The target was a STY0301 family protein from Caulobacter, and the sequence used may represent a single domain of it. The site lay across several of its strands and the neighbouring loops, a surface that mixes small hydrophobic side chains with polar and charged ones.

Target sequence: MRRYLLSMIAVGTMMTATAAHAVQMSCPASQKSKALNAASLFDGPPEGMVELRPEEGKEKNGLLRTYWMLGDIHKAGRVPHLVCGYEDGGQVVMKLGKTVRACIRFVRTDKKGASSVFSVRCE

The binder was a nanobody (VHH) of 117 residues, which began as: DVQLVESGGGVVQPGGSLRLSCVASGYSVSRLLVGWYRQAPGKEREKVAHINIFDFTYYADSAKGRFTISRDESKNTVYLQMNSLRPEDTAAYYCRAEGYSPDDDYWGQGTLVTVSS

Computed backbone of the complex, before any changes:
Amino acid sequence: MRRYLLSMIAVGTMMTATAAHAVQMSCPASQKSKALNAASLFDGPPEGMVELRPEEGKEKNGLLRTYWMLGDIHKAGRVPHLVCGYEDGGQVVMKLGKTVRACIRFVRTDKKGASSVFSVRCE
Amino acid sequence: DVQLVESGGGVVQPGGSLRLSCVASGYSVSRLLVGWYRQAPGKEREKVAHINIFDFTYYADSAKGRFTISRDESKNTVYLQMNSLRPEDTAAYYCRAEGYSPDDDYWGQGTLVTVSS
């Protein structure tokens, strides 16, 4: 009978912690010196598509948060597209990869009651 | 206070054309998702087309190739150009404008389109 030498490497829980749920994508705050003022998400390329309706969030201090959960779009094999709009009519279109789980859109109302987007963060 | 006023409806023969206008006041149409909806007698209201704040357009299958939505920011107006009209296009046509706030959801009173000989 052979004797077994079992070397048991002691327990260290490998901390796989990254800053893992930090912002992965965002609308740039400006484009050609023009501020961000619009953003929406599409369930695919934006041409000819209906914009995704976000979940209503919470308003605090004139700041409305709205959000999208992207899991079902990814599960269906489609690619969400974030469109960012700027004061001059300029646009940025970004494809959101499978690791992006949600986007939060921050909206504020100006003194005339008009609403605009000032930030979008996707995690 | 935001108001939407539609115009341009009327009676037209099959194959004819009409241009609907939706004039907004109290809000810029360039900051709204603006759509046209229609409701025929005995039918549910349906979206026909929209133009969003990015100038991307959407058309229902019933409208593709015949209808064109456009925006004139200088006149604060959204148009629906309707060509090759058919009897089944007969409906009340409504302009709707949506902003980012849940309170920014506005409807016009409608304009009637009748397509018949």

Residues are numbered sequentially along each chain, not by an antibody convention. All structures and binding changes described here are computational predictions, not experimental observations. Each step made one change to the template, the best design up to that point, and was judged against it.

At the start, the binder's CDR2 residues Phe54 and Phe56 lay against a patch of the target that included Phe42 and Val83. In CDR3, Tyr100 rested among the target's Arg105, Val107 and Ser115, while CDR1 reached the strand carrying the target's Ala114 and Ser115.

The first step, Phe56→Tyr in CDR2, was predicted to destabilize the complex severely. The phenylalanine had packed against the target's Phe42, Pro46 and Val83, but the tyrosine variant could not be placed on the target with confidence. Tyrosine adds only a hydroxyl, which is costly to bury without a partner. It may have found none in this template, although there was no reliable structure in which to check. The template stayed as it was.

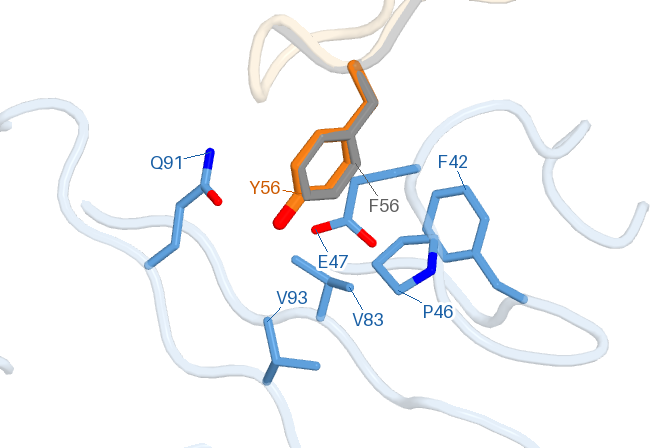
Phe56→Tyr, laid onto the earlier pose near the target's Phe42, Pro46 and Val83, with the old side chain in gray, the new one in orange and target residues in blue. Here and below, any dashes link polar atoms that lie close in one sampled model; the text counts only contacts that most of the models share.

Leu33→Pro, in CDR1, was predicted to stabilize the complex. Leucine had only grazed the target's Glu51, whereas proline packed against it, and the binder shifted. The binder's His50 gained a hydrogen bond to Glu51 as Asn52 lost one, and the backbone of Tyr100 bonded to the target's Arg105. There were apparent costs, since the binder's Tyr27 left the target's Ala114 and Ser115, and its Glu98 came near the like-charged Glu51. Proline restricts the backbone, so the benefit may have come from repositioning the loops as much as from its own contact. Pro33 entered the template.

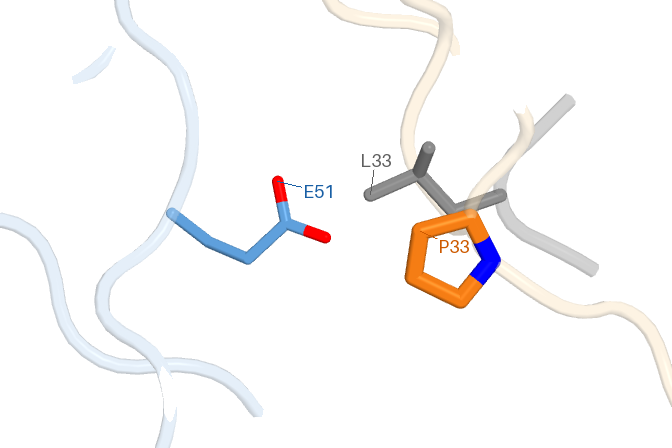
Leu33→Pro beside the target's Glu51.

Next came His50→Tyr in CDR2, which was predicted to destabilize the complex. Both rings packed on the target's Val50, but only histidine made the hydrogen bond to the target's Glu51. A ring nitrogen of histidine can donate to a carboxylate at short reach, and tyrosine's more distant hydroxyl was probably badly placed to take over. His50 was retained.

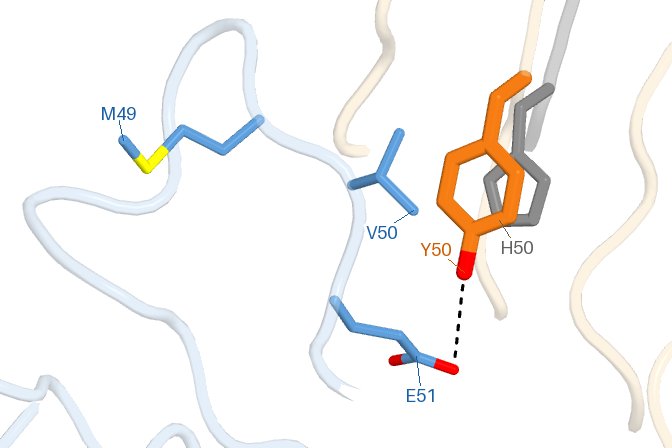
His50→Tyr with the target's Met49, Val50 and Glu51.

With Ser101→His in CDR3, the prediction was a more stable complex. The small serine had made only glancing contact with the target's Arg53, Leu64 and Thr66. Histidine reached far enough to pack on Leu64, which suggests that it filled space the serine had left empty. Elsewhere, the binder's Phe56 lost contact with the target's Phe42. His101 was carried forward alongside Pro33.

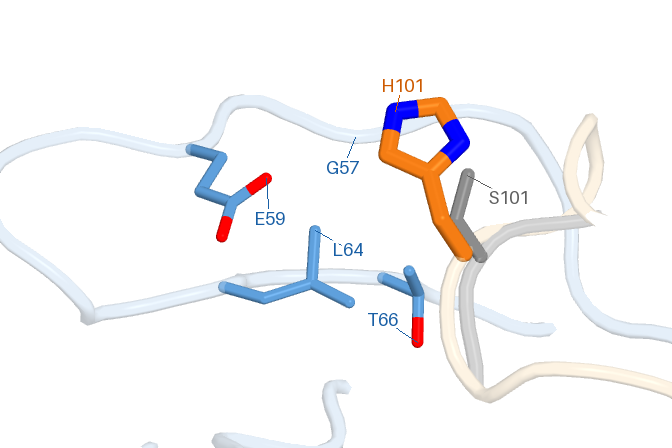
Ser101→His among the target's Gly57, Glu59, Leu64 and Thr66.

Asn52→Pro, in CDR2, was predicted to be strongly destabilizing. In this template the asparagine only brushed the target's Phe42 and Glu51, yet replacing it left no trustworthy binding pose. Such light contacts do not explain so large a loss. Proline lacks a backbone NH and allows few backbone angles, so it may have distorted the loop that presents the binder's residues 54 and 56. The change was discarded.

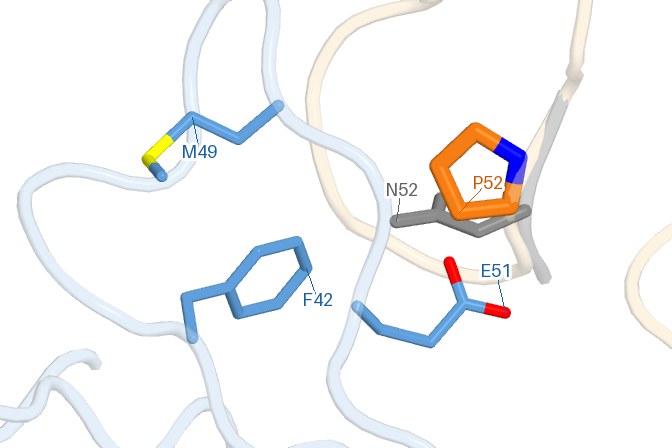
Asn52→Pro, laid onto the earlier pose near the target's Phe42, Met49 and Glu51.

Phe56→Tyr was then made on the template containing Pro33 and His101, and here it was predicted to stabilize the complex. By now the phenylalanine packed only on the target's Pro46 and Glu47. Tyrosine kept those contacts, also reached Phe42 and Val83, and formed a hydrogen bond to the target's Gln91. The binder's Asn52 settled against the target's Glu51 as well. The same change had been very unfavorable in the first step, and a plausible reading is that the intervening changes had moved the ring to where its hydroxyl could find a partner. A substitution's effect depends on the design around it. Tyr56 joined the template.

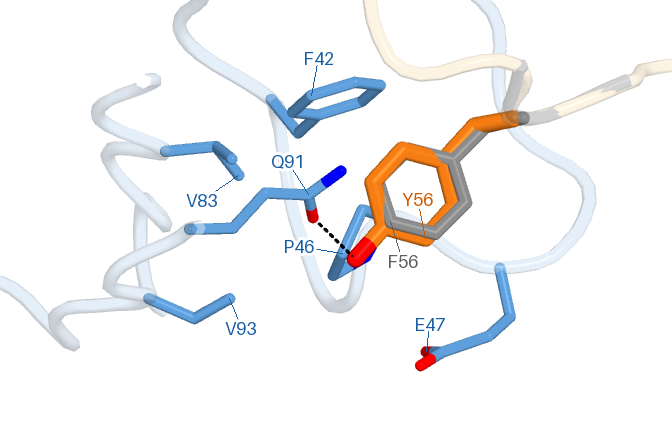
Phe56→Tyr with the target's Phe42, Pro46, Glu47, Val83 and Gln91.

Phe54→Leu, two residues away, was also predicted to stabilize the complex. Phenylalanine had spread over the target's Ala38, Ala39, Ser40, Val83, Cys84, Gly85 and Gln91. Leucine packed only on Ala38, Ala39 and Val83, with a backbone hydrogen bond to Gln91. Meanwhile, the binder's Tyr56 moved from the target's Glu47 to pack on Gln91, its Gly99 gained a backbone hydrogen bond to the target's Arg53, and its Thr57 lost one to the target's Gly48. The smaller side chain may have suited this shallow surface and let its neighbours settle better, even though it touched less itself. The template now held Pro33, Leu54, Tyr56 and His101.

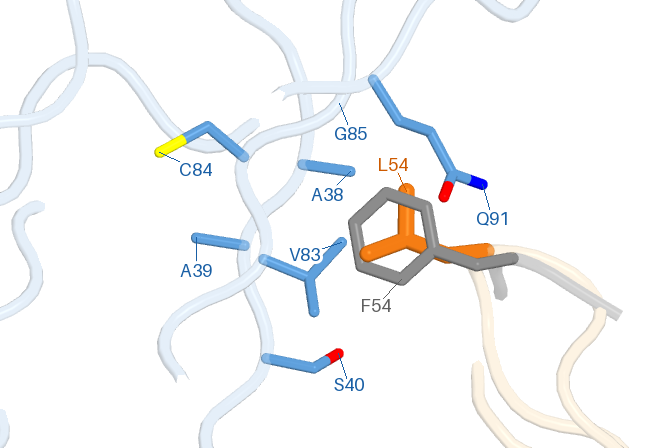
Phe54→Leu against the target's Ala38, Ala39, Ser40, Val83, Gly85 and Gln91.

In CDR1, Ser28→Thr left the predicted stability about the same. Serine had packed on the target's Gly113, and threonine, with its extra methyl group, touched Ala114 too. That added contact at the rim of the interface apparently counted for little, and the template kept its serine.

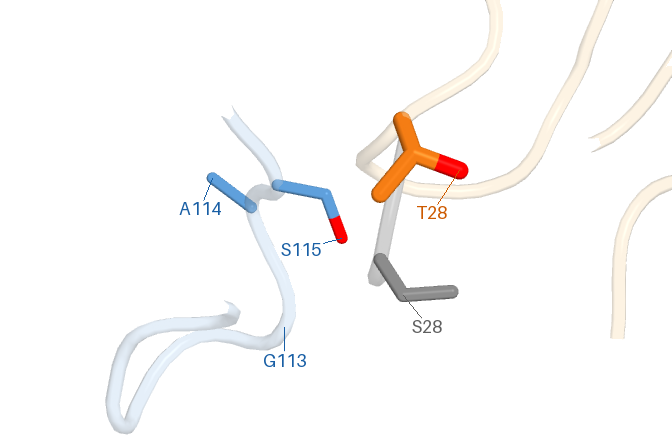
Ser28→Thr near the target's Gly113, Ala114 and Ser115, with the old binder laid onto the new pose.

Ser28→Leu likewise made no appreciable difference to the predicted stability. Leucine packed on the target's Gly113 just as serine had, while the binder's Pro102 lost contact with the target's Thr66. With small polar and larger hydrophobic side chains faring alike, position 28 seemed to have no pocket to fill. Ser28 remained.

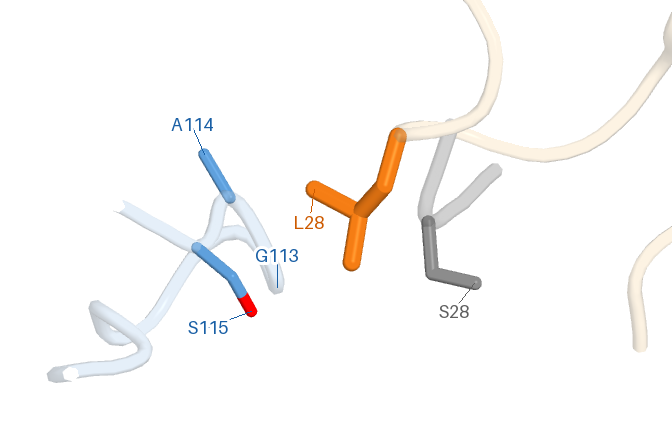
Ser28→Leu near the target's Gly113, Ala114 and Ser115, with the old binder laid onto the new pose.

Back in CDR2, Leu54→Ile was predicted to destabilize the complex greatly. Isoleucine kept the backbone hydrogen bond to the target's Gln91 and packed on Val83 and Gln91, but it no longer covered Ala38 and Ala39. The binder's Ile53 picked up Ala39, yet Asn52 lost its hydrogen bond to the target's Ser40, His50 its packing on Glu51, and Ser28 its contact with Gly113. Leucine and isoleucine are isomers, so shape was the likely cause. Isoleucine branches right next to the backbone, unlike leucine or phenylalanine, and may not have fitted the same space. Leu54 stayed.

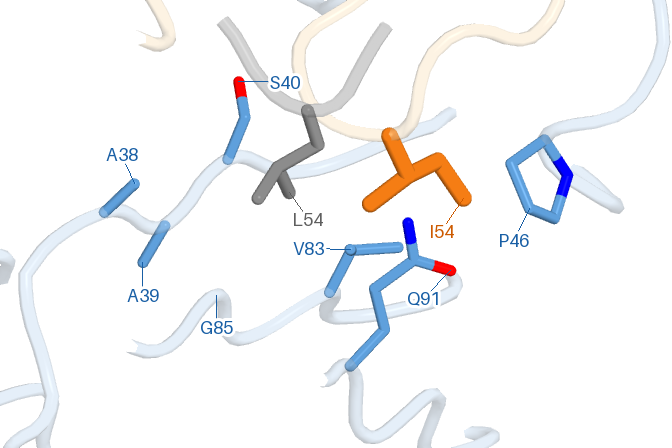
Leu54→Ile with the target's Ala38, Ala39, Ser40, Val83 and Gln91.

For Tyr100→Asp in CDR3, a large destabilization was predicted. Tyrosine had packed on the target's Arg105, Val107 and Ser115, with a backbone hydrogen bond to Arg105. Aspartate scarcely reached any of them, and the binder shifted, taking its Ser28 off the target's Gly113 and its Pro102 off Thr66. An acid beside an arginine might look attractive, but no salt bridge formed. This surface appeared to need a broad ring more than a complementary charge, and Tyr100 was kept.

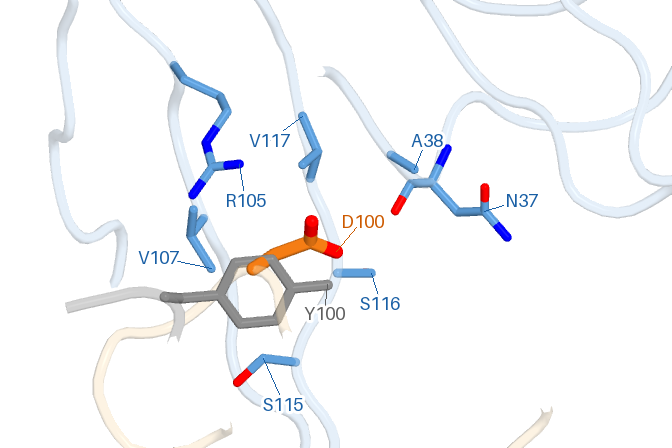
Tyr100→Asp among the target's Arg105, Val107, Ser115 and Val117.

Ser30→Leu, in CDR1, was predicted to be roughly neutral. The serine had rested on the target's Ser115, whereas leucine made no lasting contact with the target. The binder's Ser28 also left the target's Gly113. That these losses cost so little suggested that this edge of CDR1 contributed little. The template was unchanged.

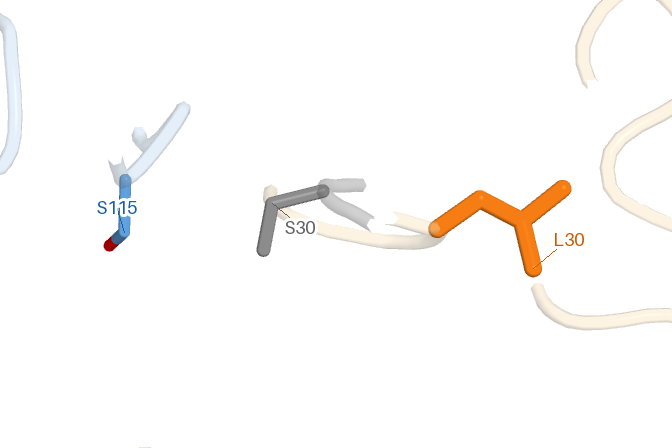
Ser30→Leu near the target's Ser115.

Ser30→Ile was predicted neither to stabilize nor to destabilize the complex appreciably. Isoleucine also gave up the contact with the target's Ser115, and the binder's Asn52 lost its hydrogen bond to the target's Glu51. The difference between leucine and isoleucine, so important at position 54, hardly mattered here, presumably because neither was held against the target. Ser30 stayed in place.

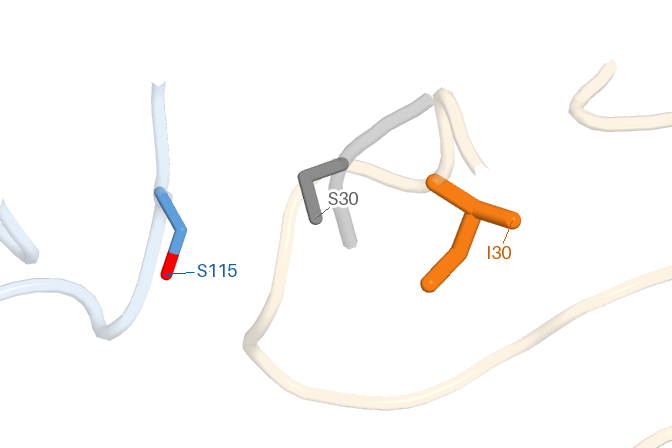
Ser30→Ile near the target's Ser115.

Leu54→Lys brought a steep drop in the predicted stability of the complex. Lysine left the target's Ala38 and Ala39, lay along Pro46, Val83 and Val93, and hydrogen-bonded to Gln91. As the binder shifted, its Asn52 traded the bond to the target's Ser40 for packing on Phe42 and bonds to the backbone of Pro46 and Met49. The binder's His50 stopped packing on the target's Glu51, and Ser28 left Gly113. The new contacts evidently did not compensate, perhaps because a charge sat poorly on this largely nonpolar patch. Like isoleucine, lysine uncovered the alanines that leucine and phenylalanine had both reached. The template kept Leu54.

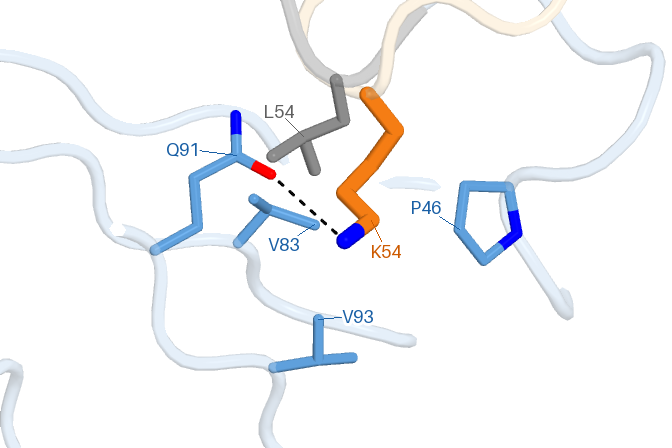
Leu54→Lys with the target's Pro46, Val83, Gln91 and Val93, the old binder being laid onto the new pose.

In CDR3, His101→Lys had essentially no effect on the predicted stability. Both residues packed on the target's Leu64 and made a backbone hydrogen bond to Arg53. Lysine exchanged histidine's packing and hydrogen bond at the target's Gly57 for a salt bridge with Glu59, and the binder's Pro102 lost contact with the target's Thr66. The trade seemed about even, as it can be when a salt bridge is exposed to water. What histidine and lysine shared, and serine lacked, was the reach to pack on Leu64. His101 was retained.

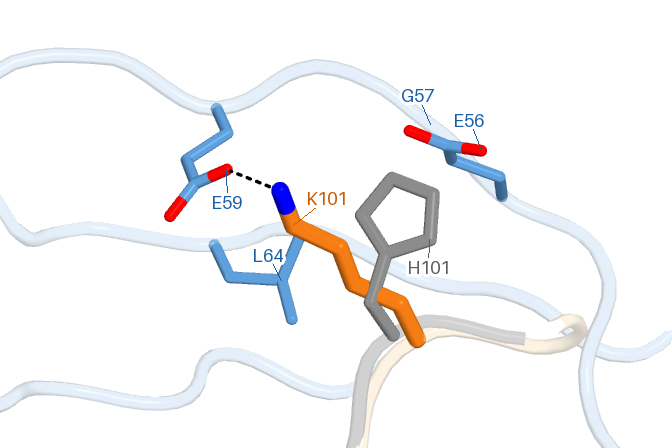
His101→Lys among the target's Glu56, Gly57, Glu59 and Leu64.

Tyr100→His was predicted to destabilize the complex heavily. In place of tyrosine's packing on the target's Arg105, Val107 and Ser115, there was no dependable pose to examine. Histidine is aromatic, but smaller and more polar than tyrosine. Taken with the aspartate result, this suggested that the position needed a large, mostly nonpolar face, and that not every ring would do. Tyr100 remained.

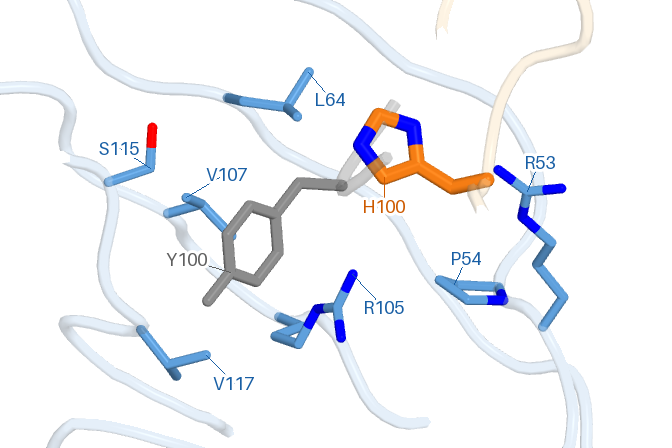
Tyr100→His, laid onto the earlier pose near the target's Arg105, Val107, Ser115 and Val117.

Pro102→Thr, also in CDR3, was predicted to make the complex far less stable. Proline had packed on the target's Pro54, Glu55, Glu56 and Thr66. Threonine replaced this with hydrogen bonds to Glu56 from both backbone and side chain. Across the interface, the binder's Tyr56 lost its packing on the target's Val83 and Gln91, and although its Glu98 moved away from the like-charged Glu51, that relief was not enough. Proline probably supplied both a close fit and a stiff loop, which the new hydrogen bonds could not replace. The change was not taken up.

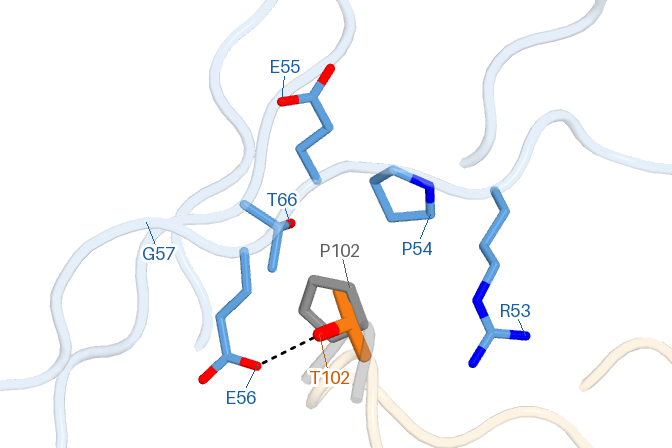
Pro102→Thr beside the target's Pro54, Glu55, Glu56 and Thr66.

Tyr56→Trp, in CDR2, was predicted to be sharply destabilizing. Tyrosine had packed on the target's Phe42, Pro46, Val83 and Gln91 and hydrogen-bonded to Gln91. The variant adopted a different pose, with tryptophan on the target's Ala38, Ala39, Ser40, Val83 and Gly85, largely the surface that the binder's residue 54 had occupied. The double ring was probably too bulky for tyrosine's place, and it did not reproduce the bond to Gln91. Tyr56 was kept.

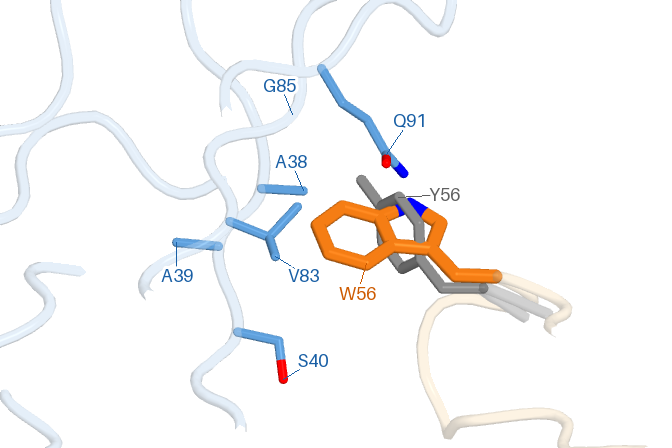
Tyr56→Trp with the target's Ala38, Ala39, Ser40, Val83 and Gly85, the old binder being laid onto the new pose.

With Asp104→Glu in CDR3, the complex was predicted to be much less stable. Aspartate had made a backbone hydrogen bond to the target's Arg53, whereas glutamate had no persistent contact with the target. The binder's Gly99 also lost its backbone bond to Arg53, Asn52 its bond to the target's Glu51, and Ser28 its contact with Gly113. The charge was unchanged and the original contact came from the backbone, so the side chain's role was not obvious. The shorter aspartate may have helped hold CDR3 in shape around Arg53. It stayed in the template.

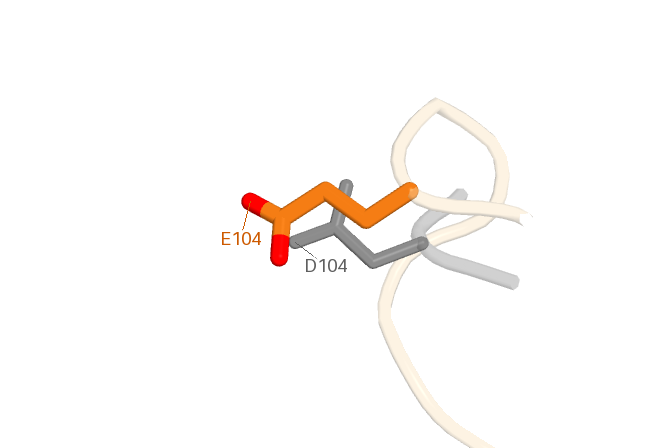
Asp104→Glu, with the old binder laid onto the new pose and no target residue close enough to be drawn.

The best design overall carried Leu33→Pro, Phe54→Leu, Phe56→Tyr and Ser101→His. It was predicted to form a far more stable complex than the starting nanobody, and its interface was modelled with confidence.

Final sequence: DVQLVESGGGVVQPGGSLRLSCVASGYSVSRLPVGWYRQAPGKEREKVAHINILDYTYYADSAKGRFTISRDESKNTVYLQMNSLRPEDTAAYYCRAEGYHPDDDYWGQGTLVTVSS

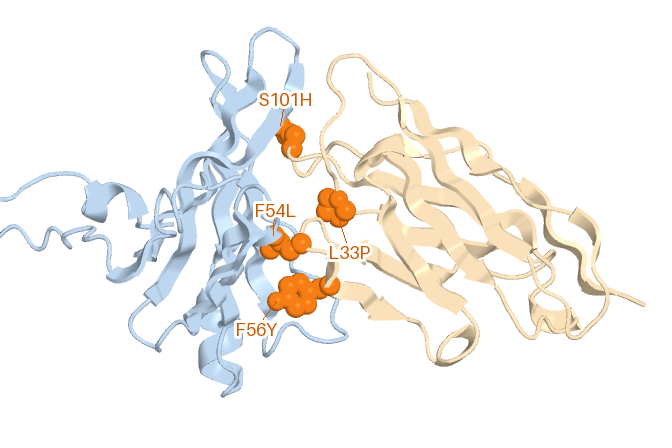
The whole final complex, with the target in pale blue, the binder in pale orange and the side chains that differ from the start as orange spheres.

The predictions favored a binder that gripped this target mainly through CDR2 and CDR3. In CDR2, they favored leucine at position 54, covering the target's Ala38, Ala39 and Val83. Phenylalanine did less well there, and isoleucine and lysine far worse. At position 56 they favored tyrosine, lying on the target's Phe42 and Pro46 and bonding to Gln91, but only once Pro33 and His101 were present, and tryptophan was strongly disfavored. The target's Glu51 was best met by histidine at binder position 50 and proline at 33, while proline at 52 was a change to avoid.

In CDR3, the predictions favored tyrosine at position 100 against the target's Arg105, Val107 and Ser115, and rejected the smaller, more polar alternatives. Position 101 did best with a side chain long enough to pack on the target's Leu64, whether histidine or lysine. Proline at 102 and aspartate at 104 were worth preserving, probably because they shaped the loop against the target's Arg53 to Glu56. Larger side chains at the binder's rim positions 28 and 30 brought no predicted gain. Throughout, a well-fitting shape was favored over extra bulk or polar contacts gained at the expense of packing.